The target is the host attachment protein from Alphaproteobacteria.

Target sequence: MKPIRTLVVVAGEESARFFLNEGVGKGLRALCDLSARQFSDAKVDYSDRPGRQTGGPGGTARHGFDPHDSVDEQERARFARRVTEALDQEWAEARPDRLVVAAPAKMLGLLRGLIRGAPAAALHADLAKDLVNVPVHDLPGHFADVLPL

Starting minibinder: PTEEELEELAEKFAKSQGAIAELHFAIAKGVMKEYGMEPEEKKIGFKVFLRIIKEAKKKGGVEALSATEFRREFAKRAMKKLKKFRKKKEEQ

Folding the sequences together gives this model.
């Protein structure tokens, strides 16, 4: 009787887009967008000015592997947490019936470990695809096997 | 065992297998709610969940089983057993 409402999360490595589908054939309505740069205040906030963040844990982990790899892993994990927080907020506001998530494999793996509660129970499908740059009118075709939009 | 005892067993097992198994357990409960399964019928669902996760461990690990694949397989097996259970009960 009522159309099934689906929260659609499209996450990439550095950005995420949130949509609501109000039923079959209704397409996608944009809810919000996230960028990893919004949460990297140190890069944007001229973090060299405040001294309290500069000397912290940087000197505690002396190891022989490439620090760039460790930083990339930390950034991905931090962004995955931000995406999950936004997911929980949009879930509470929109009150959808189902969740669908698309993300590249590493990001999706992190999101699978973070999604809890009612959104987890409603997870209809996950797609290991980076769709963040796909125009909204092309997105329904990418979900055709799991969700008619 | 009661539906509650089976749920507790399945939940403890899922926790022992890690976050992905816990996600699949949540999905299974969501599917059972969507299908309106009564407590006696939910026993079917929990047994199906345990079987799928154990099979996934043997094949390539629980992490290799996507939410899409798990949901589809769980619904298929649970629905098949549920129809058989309801038909048998109707014949009584």
């Amino acid at each position: 009787m009522k159309p099934i409402r689906t929260l659609v999360v499209v996450a990439g490595e550095e950005s995420a887009r949130f949509f609501l589908n109000e039923g079959v054939g209704k397409g996608l309505r944009a809810l919000c967008d996230l960028s990893a740069r919004q949460f990297s205040d140190a890069k944007v906030d001229y973090s060299d000015r405040p001294g309290r963040q500069t000397g912290g844990p940087g000197g505690t982990a002396r190891h022989g592997f490439d620090p760039h790899d460790s930083v990339d892993e930390q950034e991905r994990a931090r962004f995955a947490r931000r995406v999950t927080e936004a997911l929980d907020q949009e879930w509470a506001e929109a009150r959808p019936d189902r969740l669908v998530v698309a993300a590249p494999a590493k990001m999706l793996g992190l999101l699978r470990g973070l999604i809890r509660g009612a959104p987890a129970a409603a997870l209809h499908a996950d797609l290991a695809k980076d769709l963040v740059n796909v125009p909204v009118h092309d997105l329904p075709g990418h979900f055709a096997d799991v969700l008619p939009l | 065992p009661t539906e509650e005892e089976l749920e507790e067993l399945a939940e403890k097992f899922a926790k022992s297998q890690g976050a992905i198994a816990e996600l699949h357990f949540a999905i299974a409960k969501g599917v059972m709610k969507e299908y309106g399964m009564e407590p006696e019928e939910k026993k079917i669902g929990f047994k199906v969940f345990l079987r799928i996760i154990k099979e996934a461990k043997k094949k390539g690990g629980v992490e290799a089983l996507s939410a899409t694949e798990f949901r589809r397989e769980f619904a298929k097996r649970a629905m098949k057993k549920l129809k058989k259970f309801r038909k048998k009960k109707e014949e009584q």

All structures and outcomes here are computational predictions, not laboratory measurements.

The first mutant carries the binder edits S66L and T68A, and the model expects greatly diminished binding. In the starting design, which serves as the template, T68 rests against target A125 and hydrogen-bonds with target D126, while loop residue S66 grazes target R112 and D126. The mutant cannot be placed reliably on the target. Losing the threonine hydroxyl is a plausible cause, though the bulkier leucine may also contribute.

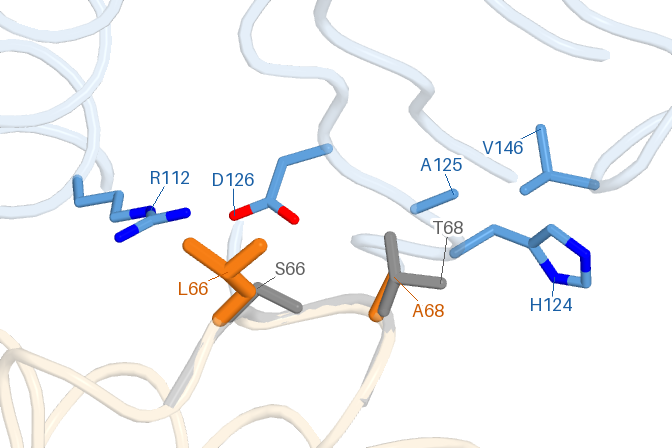
S66L and T68A laid onto the template's pose near target R112, A125 and D126, with old side chains in gray, new ones in orange and target residues in blue. Only one of the repeated predictions is pictured each time, with dashes for its possible hydrogen bonds; the discussion ignores those that don't recur across predictions.

For K12E with A26W, the predicted verdict is improved binding. In binder helix 2, A26 touches only target A120, whereas W26 spreads over target G117, A120 and A121. Binder E22 also gains packing and a salt bridge with target R116. Position 12, in helix 1, has no lasting contact either way, so the likelier explanation is that a broad ring suits these small target residues. Both edits enter the template.

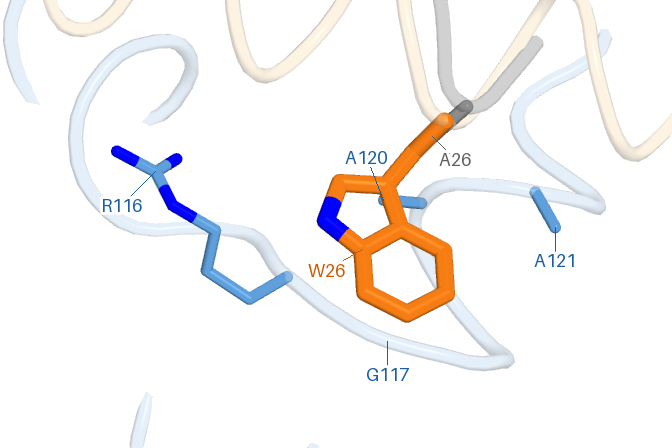
A26W beside target R116, G117, A120 and A121.

A19F with E63D has a large loss of affinity as its predicted outcome. In the template, A19 in helix 2 sits against target G113, and the backbone of loop residue E63 hydrogen-bonds to target R112. No dependable pose emerges for the mutant. An alanine lying against glycine probably leaves little room for a phenyl ring, but the loop edit cannot be excluded.

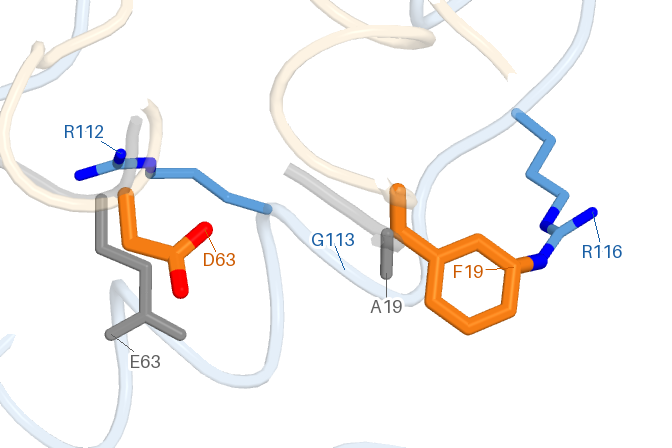
A19F and E63D with target R112, G113 and R116.

As the model sees it, I20T with R72K is a large loss for binding. I20 in helix 2 lies against target R112, which the smaller, more polar threonine only brushes, and binder A19 loses its packing against target G113. In helix 4, K72 gives up the faint contact of R72 with target D145 and V146. Position 20 may need bulk to cover the arginine, although either edit could be responsible.

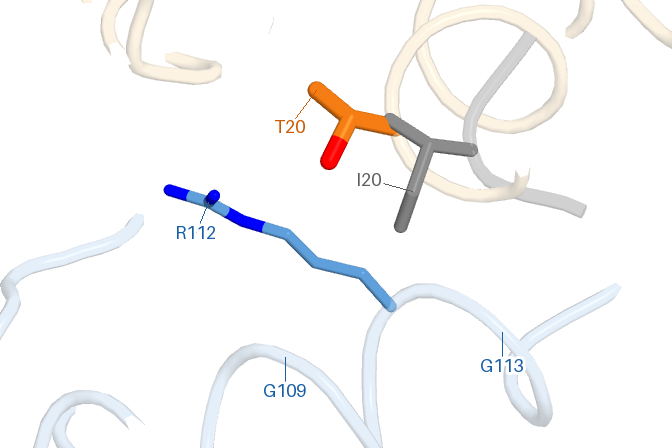
I20T near target G109, R112 and G113.

By the model's reckoning, the mutant with W26A and R51E is a much weaker binder than the template. It lacks the ring that covers target G117, A120 and A121, and its position on the target is uncertain. R51 in helix 3 has no regular target contact, which points toward the tryptophan, though the charge reversal could affect the binder itself.

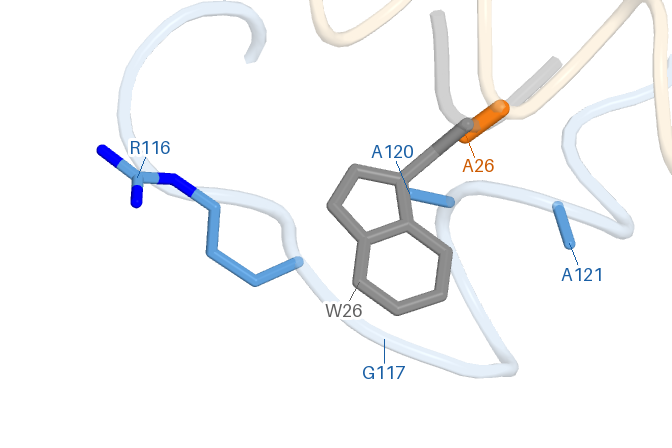
W26A with target R116, G117, A120 and A121.

Modelling of L50M with K54E against the target places the mutant above the template. Both positions lie in helix 3, and neither holds a target contact before or after. Binder E22 stops packing against target R116 but keeps the salt bridge. The contacts do not explain the gain. Both edits are carried forward.

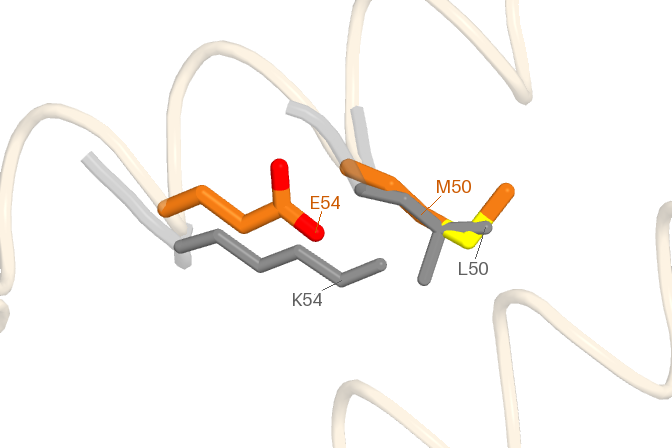
L50M and K54E, with no target residue near enough to draw.

Given T2S and W26A, the model expects much poorer binding. Position 2, in a loop, does not engage the target in either form. Alanine at 26 keeps target A120 but gives up G117 and A121, and target R116 loses both a hydrogen bond from the backbone of binder A19 and its salt bridge with binder E22. This suggests that the tryptophan also helps seat the neighbouring part of helix 2.

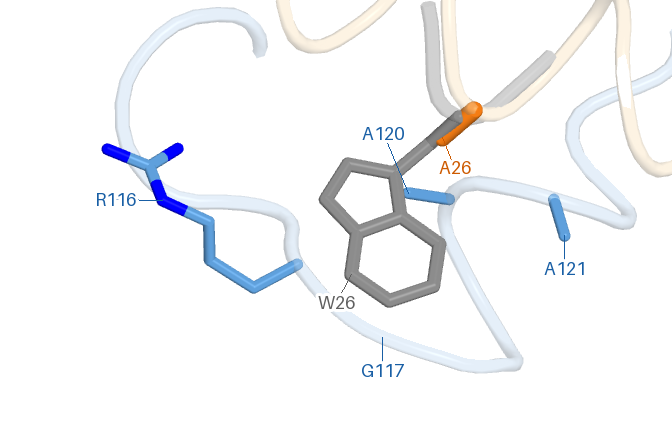
W26A next to target R116, G117, A120 and A121.

The computed verdict on L23E with L65M is sharply worsened binding. L23 in helix 2 nestles among target R112, A120 and L123, while loop residue L65 has no persistent contact. The model finds no convincing pose for the mutant. Burying a carboxylate in this largely nonpolar patch is the probable cost, even with an arginine nearby, but the edits are not tested separately.

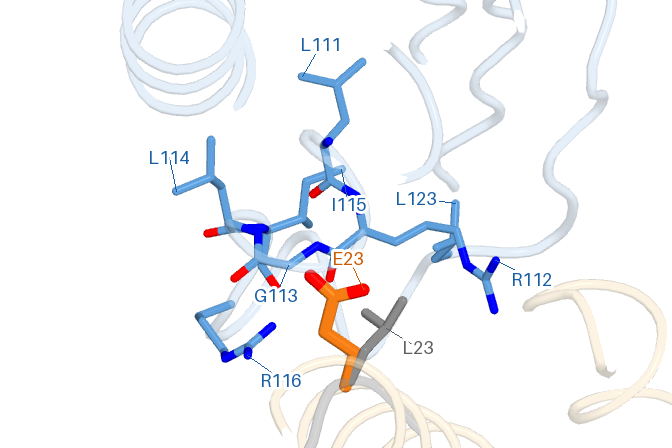
L23E laid onto the template's pose, with target residues including R112, I115, R116 and L123.

For W26A with K87A, the prediction is a large drop in affinity. Position 87 in helix 4 has no stable target contact with either residue. The footprint of position 26 again shrinks to target A120, and binder A19 and E22 lose their bonds to target R116. A hydrogen bond from binder T68 to target D126 also disappears, so the disturbance extends beyond helix 2.

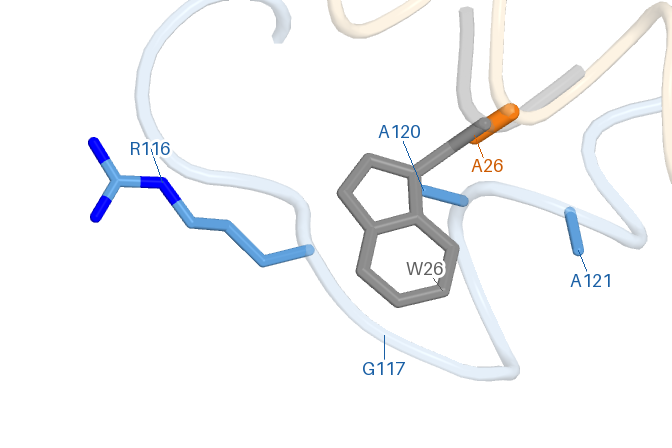
W26A facing target R116, G117, A120 and A121.

In the model's view, H24W with E34M is a major setback for binding. Both sit in helix 2: position 24 makes no consistent target contact before or after, and M34 loses the light touch of E34 on target R98. Farther away, binder T68 loses part of its hydrogen bonding to target D126. A bulky ring at 24 might shift how the binder's helices fit together, but the contacts do not establish this.

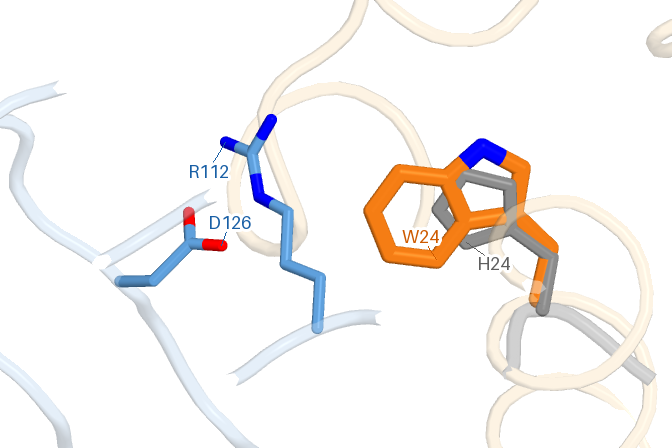
H24W with target R112 and D126.

The mutant with E12K and W26A is computed to be a far weaker binder than the template. Position 12 still has no lasting contact, and A26 reaches only target A120. Binder A19 and E22 again lose their bonds to target R116, and binder T68 loses a hydrogen bond to target D126. Since W26A mutants that keep E12 also fare badly, the tryptophan appears to be the more important of the pair.

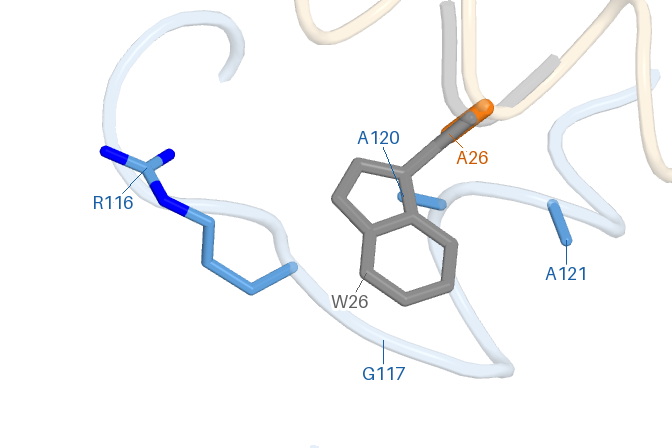
W26A alongside target R116, G117, A120 and A121.

Prediction puts W26A with A56P far below the template. A56 has no regular target contact, and the mutant yields no trustworthy pose. The loss of the ring over target G117, A120 and A121 may be compounded here by a proline in binder helix 3, since proline lacks the backbone hydrogen that a helix relies on.

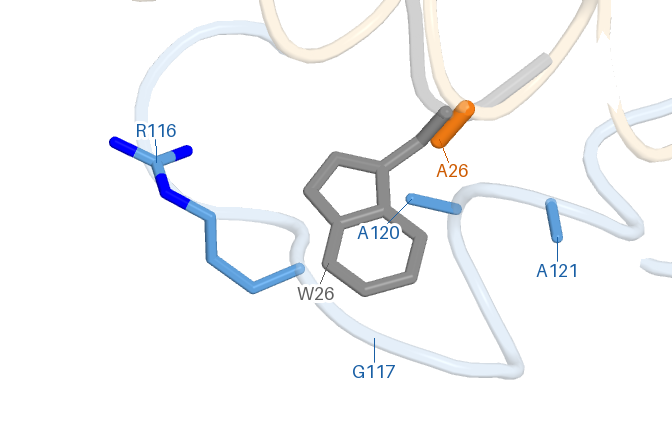
W26A near target R116, G117, A120 and A121.

Given I20Y and I27V, both in helix 2, the model expects improved binding. Y20 keeps the contact that isoleucine makes with target R112, and it also lies against target G109 and hydrogen-bonds to its backbone. I27 presses on target L123, whereas V27 only skims target A120, A121 and L123. Binder W26 gains contact with target R116. The tyrosine's reach and hydroxyl plausibly drive the gain, though the smaller valine might help the helix settle. Both edits join the template.

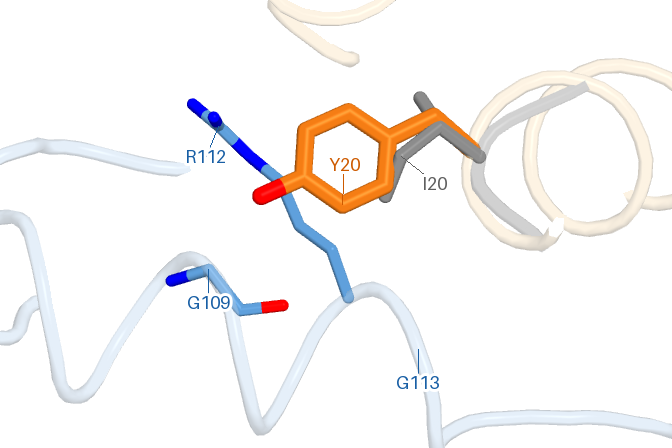
I20Y with target G109, R112 and G113.

For Y20T with W26A, the modelled verdict is much worse binding. T20 loses target G109 and only grazes R112, while A26 retains just target A120. The bonds from binder A19 and E22 to target R116 go, as does the one from the backbone of binder T68 to target D126. Binder E63 gains a backbone hydrogen bond to target R112 and T68 gains packing against target A125, but these apparently cannot replace the two rings.

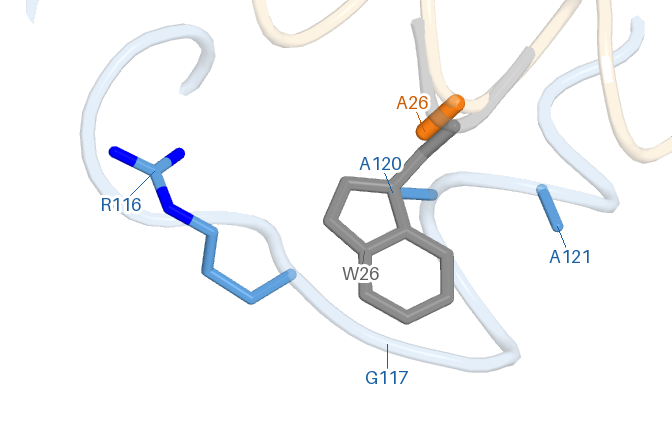
W26A shown with target R116, G117, A120 and A121.

By the model's estimate, the mutant with H24Y and F49H binds far more weakly than the template. Neither H24 in helix 2 nor F49 in helix 3 holds a target contact in the template, and the mutant has no reliable pose, so the contacts offer no explanation. Disturbed packing within the binder is one possibility, and it would fit both larger rings tried at position 24.

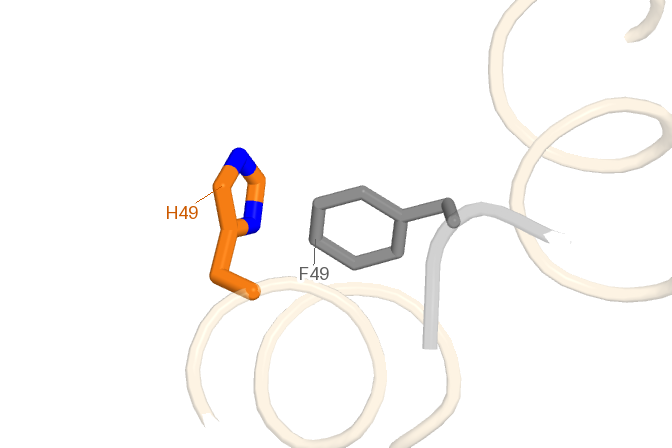
F49H laid onto the template's pose, with no target residue near enough to draw.

The best design carries K12E, I20Y, A26W, I27V, L50M and K54E. It is predicted to bind far better than the starting design, and its interface is modelled with confidence.

Final sequence: PTEEELEELAEEFAKSQGAYAELHFWVAKGVMKEYGMEPEEKKIGFKVFMRIIEEAKKKGGVEALSATEFRREFAKRAMKKLKKFRKKKEEQ

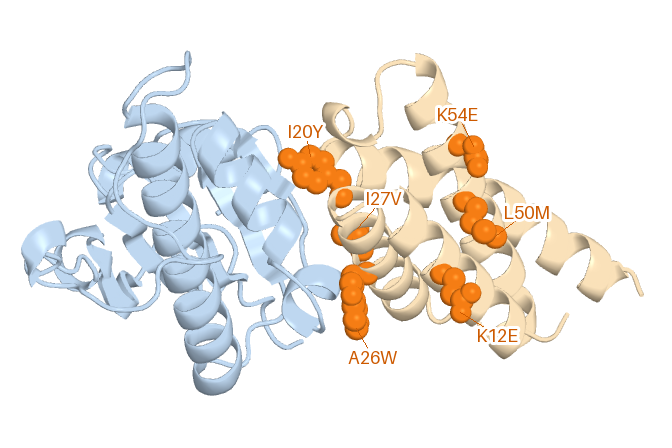
The final complex, with the target in pale blue, the binder in pale orange and side chains that differ from the start as orange spheres.

The predictions favor a binder whose helix 2 covers the target surface from G109 to L123. They favor a large aromatic at binder position 26, where tryptophan spans target R116, G117, A120 and A121, and a tyrosine at 20 that lies against target R112 and bonds to the backbone of G109. Around these, the preferred design keeps a small residue at 19, a nonpolar leucine at 23 and an acidic residue at 22 to pair with target R116. Binder helix 4 holds the target stretch from L123 to D126: A67 supplies packing and a backbone hydrogen bond, T68 offers a hydroxyl and hydrogen-bonds with target D126, and the long side chain of R71 rests on target H124.

The predictions disfavor mutants with alanine at binder position 26, most consistently, and also those with threonine at 20, a bulky ring at 19, a negative charge at 23 or no hydroxyl at 68. Mutants with larger rings at 24, histidine at 49 or proline in helix 3 also fare poorly, so positions without direct target contact deserve care too. Because all edits come in pairs, each of these single-position preferences remains an inference.